# Tuning a minibinder against a bacterial DUF4180 protein

The target is a bacterial DUF4180 domain-containing protein, or possibly one domain of it: MEIKIIENNSIKTAILTSNECLITNLNEALDLISNAYYQGAEKLIIKKENLIPGFFDLKTGFAGDVLQKCSNYRMKLAIIGDFSKYKSNALKAFIVECNRGNQIYFVDSEQSAKEKLR

The starting design is a 92-residue minibinder: PPFAEITAAEFEREIERLQRLHDRETDDERIRELLDELGDIALDYMYAAQFSAAIRQDILRQFRDIFRNPEDRSPREAFQAVARAARELLRQ

Predicted starting complex, target first:
Amino acid sequence: MEIKIIENNSIKTAILTSNECLITNLNEALDLISNAYYQGAEKLIIKKENLIPGFFDLKTGFAGDVLQKCSNYRMKLAIIGDFSKYKSNALKAFIVECNRGNQIYFVDSEQSAKEKLR
Amino acid sequence: PPFAEITAAEFEREIERLQRLHDRETDDERIRELLDELGDIALDYMYAAQFSAAIRQDILRQFRDIFRNPEDRSPREAFQAVARAARELLRQ
Repeated sequence: MEIKIIENNSIKTAILTSNECLITNLNEALDLISNAYYQGAEKLIIKKENLIPGFFDLKTGFAGDVLQKCSNYRMKLAIIGDFSKYKSNALKAFIVECNRGNQIYFVDSEQSAKEKLR
Repeated sequence: PPFAEITAAEFEREIERLQRLHDRETDDERIRELLDELGDIALDYMYAAQFSAAIRQDILRQFRDIFRNPEDRSPREAFQAVARAARELLRQ
């Protein structure tokens, strides 16, 4: 799993560079988060396509578990993708609530990810 | 952004509709589709009706157990478990 580390003002951000679906379960998410953490990152940027579609099905609890693990590592997460076409009220509410918080952000570009994580 | 509202009466009608479809269905894949639809409608109702955090967490815990562990139950048993949770939510 290839991670690029960038540093700005002594704060490290880990960026997952692959476009493949590499995060298919909680253990793989934990491996990524912990790897980024042990490389000194406080922020992590991934793409929507890096996550199994089931992440966006709140019934499984996967999204909630990832959020909790990011919190445990004090890791802020940004997910880049198109989130405008979801029909689920629960998922829309979750995304709005996350974007208003300070732990996980759903954004439409790498530039927006960097701005949210600043 | 605005979310679609669903009333308790509408939610109850959807539970009954899905229950009838489930009861006459024999294909496990189709039963899993009905189960998934019921779970989605229950979550949408839960967020539309603004239930307490405690109620939401309990329902989410039950759904997590069912949807994360599909091998633990037959599709019919899973549907019945989600339907029970949905009716519990309706009774709140």

One side of the target site holds D57, L58, K59, T60, G61, F62 and D65. The other holds S88, N89, A90, A93, F94 and E97. The binder meets them mainly with its second and third helices, along with an N-terminal loop.

Structures and outcomes here are all computed, with no affinity measured. Each mutant is built on the best design so far and compared with it.

## R68Q

The binder's R68, in helix 3, hydrogen-bonds to the backbone of target T60 and G61 and forms a salt bridge with target D65. Swapping in R68Q is predicted to strengthen binding, and the substitution is carried forward.

Glutamine hydrogen-bonds to the target's T60 backbone and D65 side chain. A compact amide may suit these partners without needing a charge.

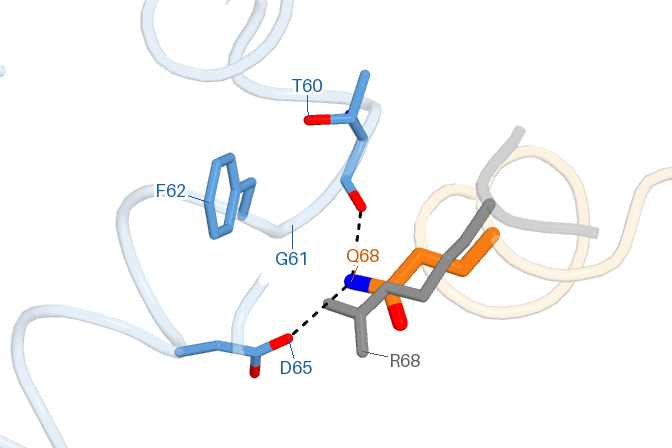
R68Q near target T60, G61 and D65, with the old side chain gray, the new one orange and target residues blue. These views use one predicted model apiece and draw its polar contacts as dashes; only those that persist from model to model count as bonds in the text.

## Q68Y

Next, tyrosine replaces that glutamine, the partner of target T60 and D65. The result is a predicted setback, so Q68 stays.

Tyrosine rests against target T60 and F62 and hydrogen-bonds to the backbone of target L26. These contacts apparently fail to make up for glutamine's lost hydrogen bonds.

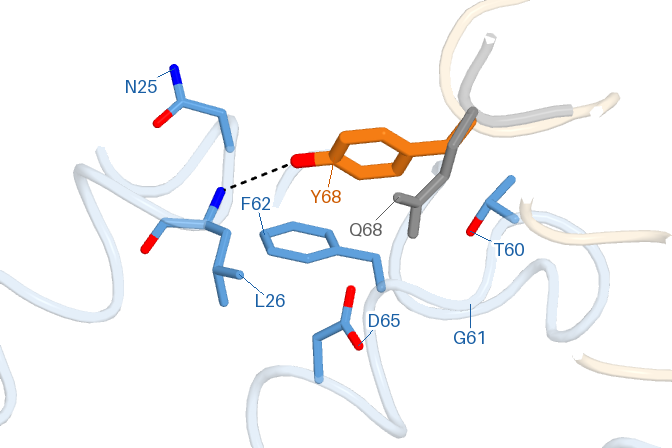
Q68Y with target L26, T60, F62 and D65.

## L60W

The binder's L60, in helix 3, only grazes target L58. With tryptophan there, the computed binding is much weaker.

The new ring presses against target L58, K59 and A90. Binder L43 already touches those residues, so the extra bulk may crowd an occupied spot.

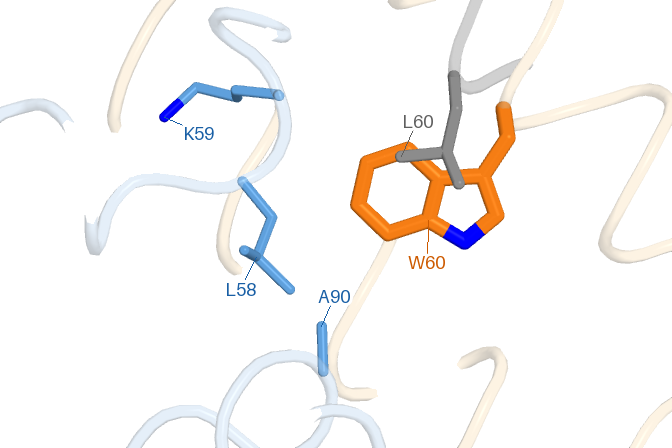
L60W beside target L58, K59 and A90.

## P2E, G39E and D44E

Binder P2 brushes target K92, and G39 brushes target K59. Binder D44 touches target N89 and hydrogen-bonds to the backbone of N89 and A90. Making all three glutamate is expected to leave a far weaker binder.

No reliable bound arrangement emerges. Extra length or negative charge could be responsible, but no single substitution can be blamed.

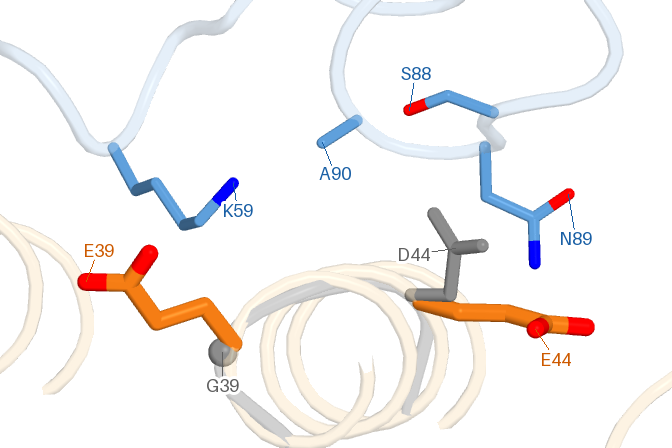
D44E and G39E near target K59, S88, N89 and A90, with the mutant laid onto the earlier design's pose.

## A48Y and R56T

The binder's A48 lightly touches target N89, while its R56 lightly touches target E97. Together, A48Y and R56T are a predicted step backward.

Tyrosine makes little more contact than alanine did, and threonine has no lasting partner. Losing a positive charge near target E97 may matter, though the pair does not isolate that effect.

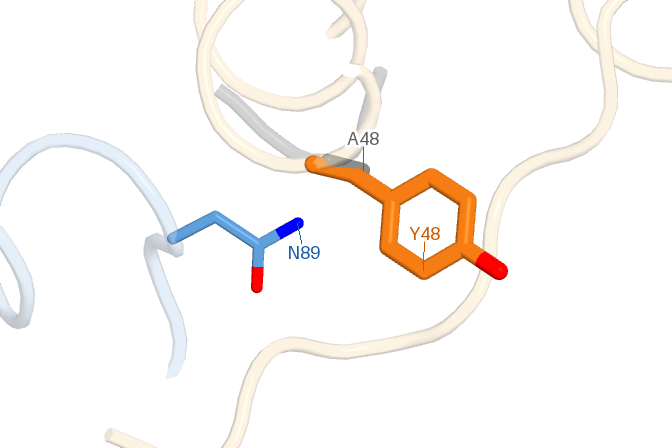
A48Y next to target N89.

## F63Y and A81R

Binder F63 lies against target K59, while A81, in helix 4, has no regular target contact. The prediction for F63Y with A81R is weakened binding.

Y63 only skims target K59, and R81 finds no partner. Looser cover over the lysine's hydrocarbon stem is a plausible cause, but A81R may contribute.

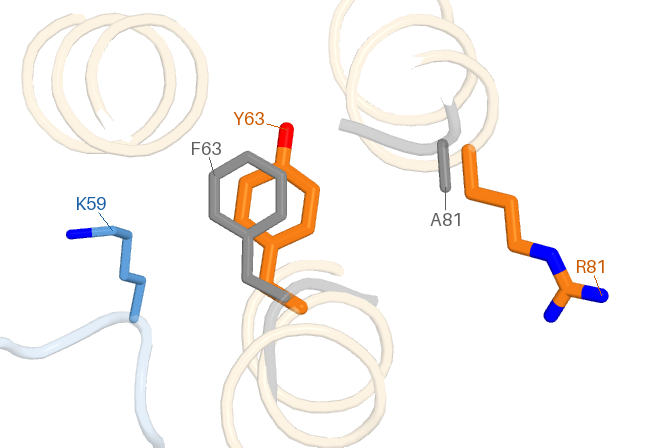
F63Y and A81R, with target K59.

## D40E, D44K and Q68L

The binder's D40 forms a salt bridge with target K59, close to the like-charged D57. Its D44 hydrogen-bonds to the target backbone at N89 and A90, and its Q68 to target T60 and D65. Swapping in D40E, D44K and Q68L is predicted to weaken binding greatly.

The complex cannot be placed with confidence. Leucine cannot make glutamine's hydrogen bonds, and lysine cannot accept them as aspartate does, so several losses may combine.

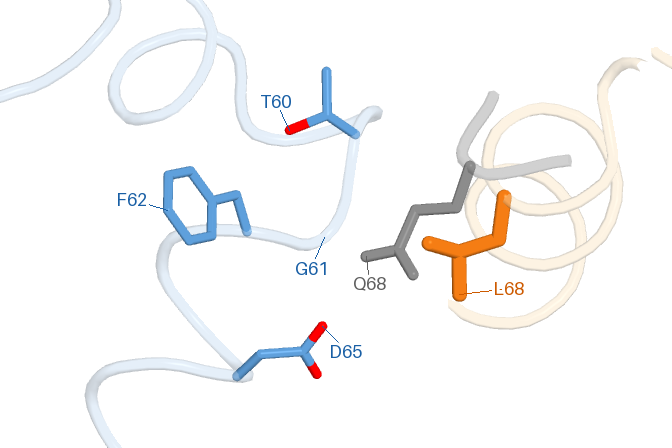
Q68L near target T60, G61, F62 and D65, with the mutant laid onto the earlier design's pose.

## R64F and F67Q

Binder R64 lies against target G61 and forms a salt bridge with target D65, while binder F67 covers target K59. R64F with F67Q amounts to a large predicted setback.

The mutant has no dependable docking position. It gives up both a positive charge and a ring beside the lysine, and either could matter.

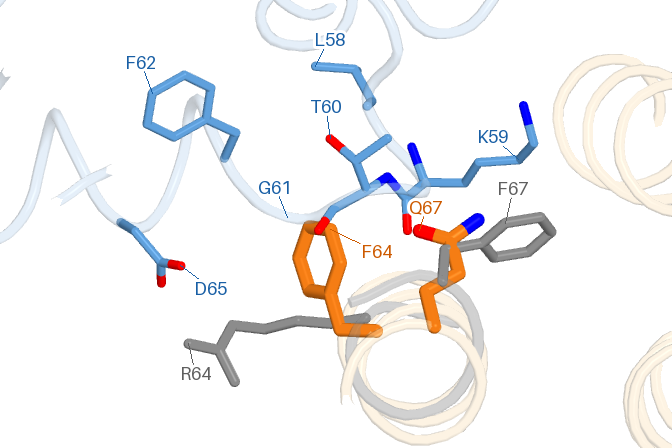
R64F and F67Q near target K59, T60, G61 and D65, with the mutant laid onto the earlier design's pose.

## R64G

Here glycine alone replaces the binder arginine that meets target G61 and D65. Modelled binding falls sharply.

Only a faint contact with target K59 remains at this position. The lost salt bridge is a likely cause, although glycine may also destabilize the helix.

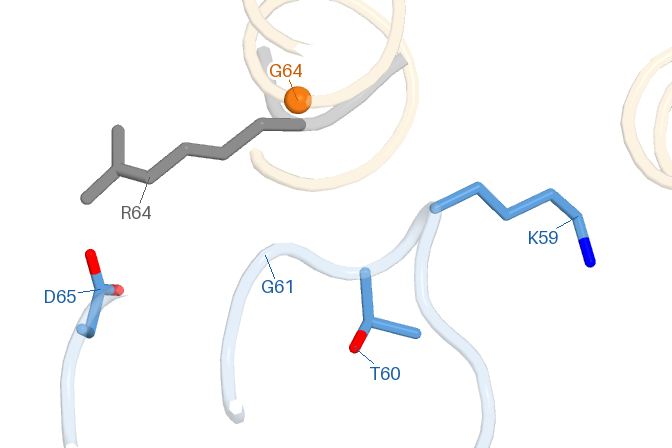
R64G with target K59, T60, G61 and D65.

## L43V and D65E

Binder L43, in helix 2, touches target L58, K59 and A90. The binder's own D65 has no steady contact with the target. Swapping in L43V and D65E gives a stronger predicted binder, and both substitutions are carried forward.

Valine keeps target L58 and K59 but no longer reaches A90, and E65 has no partner. Binder Y47 gains contact with target L58 and F94, and binder D40 nestles against target K59, while binder D44 lets go of target N89. The smaller valine may let its neighbors settle closer, though neither substitution is tested alone.

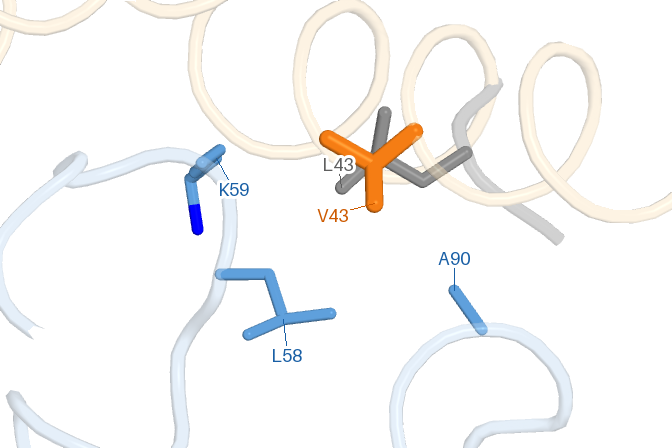
L43V beside target L58, K59 and A90.

## Q68F

Phenylalanine now replaces binder Q68, which still hydrogen-bonds to target T60 and D65. The computed outcome is a major setback.

No convincing complex forms in the model. Tyrosine, which fared less badly in an earlier background, at least offers a hydroxyl. This position appears to favor hydrogen bonding over a bare ring.

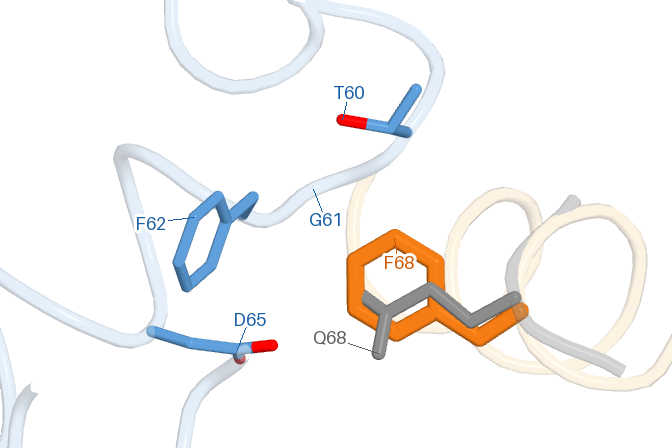
Q68F near target T60, G61, F62 and D65, with the mutant laid onto the earlier design's pose.

## R56N and R64N

Binder R56 now forms a salt bridge with target E97, and binder R64 touches target G61 and forms a salt bridge with D65. With asparagine at both positions, predicted binding is far weaker.

The binder's placement becomes uncertain. Short, neutral asparagine cannot reproduce either salt bridge, which fits the R64G result but leaves the share of R56N unknown.

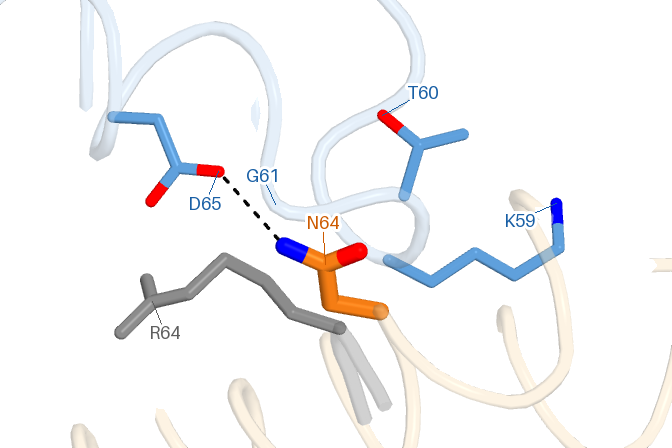
R64N with target K59, T60, G61 and D65.

## E10D, I41V and D58N

Binder E10, I41 and D58 sit in helices 1, 2 and 3, and none has a persistent target contact. Swapping in E10D, I41V and D58N is predicted to strengthen binding, so all three are kept.

The new residues make no steady target contact either, and the contacts do not explain the gain. An effect on the binder's own fold or charge is possible.

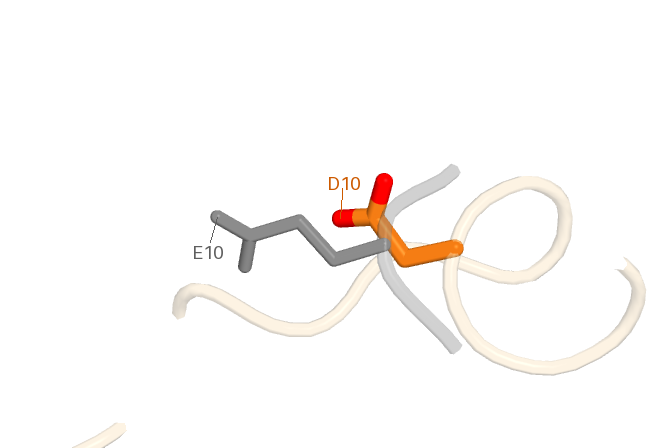
E10D, with no target residue close enough to be drawn.

## F67R

The binder's F67 rests against target K59 and T60. Replacing it with arginine is a predicted loss.

Arginine scarcely reaches target K59. Binder F63 also loses that lysine, and binder Q68 loses its hydrogen bond to target T60. Binder Q57 gains contacts with target G61, G64 and D65, evidently without compensating. A ring probably covers the lysine's stem better than another positive side chain can.

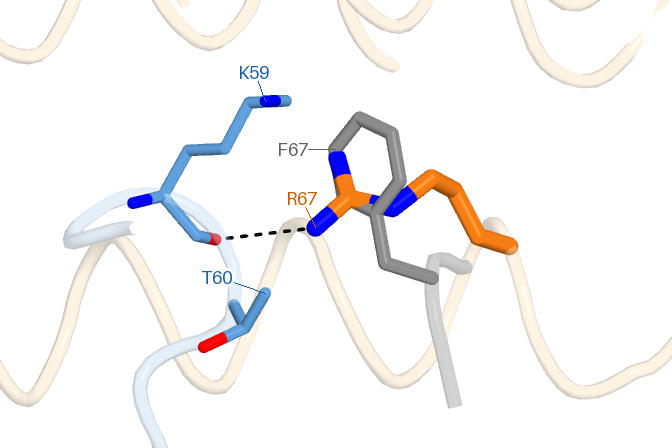
F67R near target K59 and T60, with the old binder laid onto the new pose.

## R64K and F67V

Binder R64 touches target D65 and forms a salt bridge with it, and binder F67 covers target K59 and T60. For R64K with F67V, the computed binding is weaker.

Lysine preserves the salt bridge, but valine loses steady contact with the target. As with F67R, binder F63 comes away from target K59, and here binder Q68 loses its hydrogen bonds to both T60 and D65. The resemblance suggests that the ring helps seat helix 3, though R64K may share the cost.

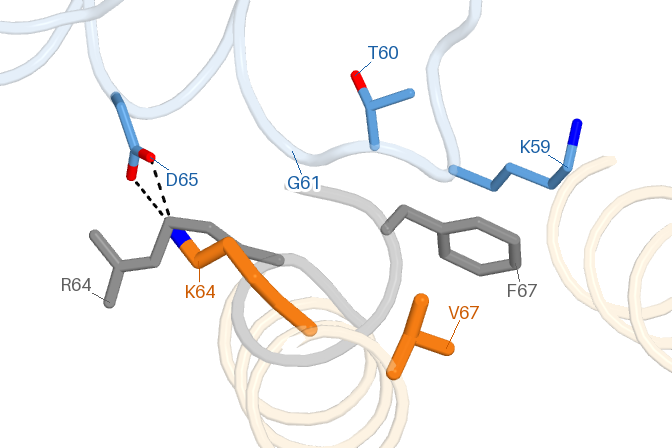
R64K and F67V with target K59, T60, G61 and D65.

## D44P, Y47M and Q68F

Binder D44 by now just brushes target S88 and A90. Binder Y47 lies across target L58, A90, A93 and F94, and Q68 hydrogen-bonds to target T60 and D65. Swapping in D44P, Y47M and Q68F is expected to leave a much weaker binder.

No trustworthy binding mode appears. Proline can disrupt a helix, but Q68F alone already had a large predicted cost, so this says little about the other substitutions.

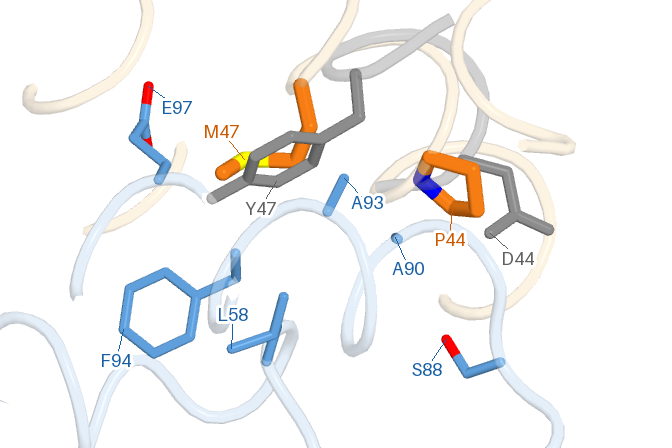
Y47M and D44P near target L58, S88, A90, A93 and F94, with the mutant laid onto the earlier design's pose.

## Y47E

Glutamate replaces the binder tyrosine that spans target L58, A90, A93 and F94. This is a severe predicted setback.

Glutamate keeps target A90 and A93 but loses L58 and F94, and binder R56 loses its salt bridge with target E97. Binder D44 regains hydrogen bonds around target S88, N89 and A90, without rescuing the design. A carboxylate is probably a poor match for this hydrophobic patch, especially near E97.

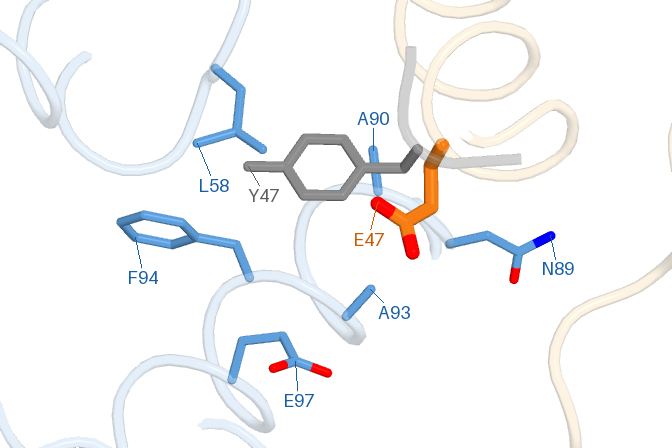
Y47E with target L58, A90, A93, F94 and E97.

## The final design

The best design overall carries E10D, I41V, L43V, D58N, D65E and R68Q: PPFAEITAADFEREIERLQRLHDRETDDERIRELLDELGDVAVDYMYAAQFSAAIRQNILRQFREIFQNPEDRSPREAFQAVARAARELLRQ

Its predicted binding is far better than that of the starting design, and its interface is modelled with confidence.

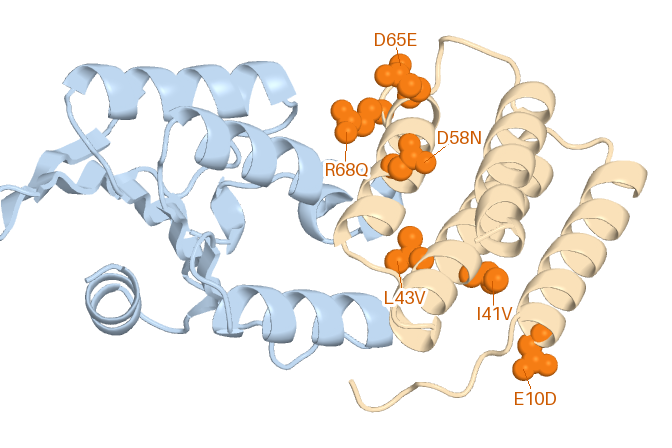
The final complex, with the target pale blue, the binder pale orange and side chains that differ from the start as orange spheres.

## What this target wants

The predictions favor an aromatic side chain at binder position 47, where tyrosine covers target L58, A90, A93 and F94. They also favor nonpolar cover around target K59, supplied by binder V43, L60, F63 and F67, with binder D40 pairing with the lysine's charge. Leucine is preferred to tryptophan at 60, while the evidence for V43 and F63 comes only from paired substitutions.

Target D65 appears to want a long, positive side chain at binder position 64 and a hydrogen-bonding one at 68, where glutamine does best and also reaches the target's T60 backbone. Binder R56 complements target E97, although its contribution is never isolated.

The predictions argue against glutamate at 47, extra bulk at 60, glycine at 64, losing the ring at 67 and adding one at 68. New contacts alone are a poor guide: several mutants gain them and still fall in predicted binding.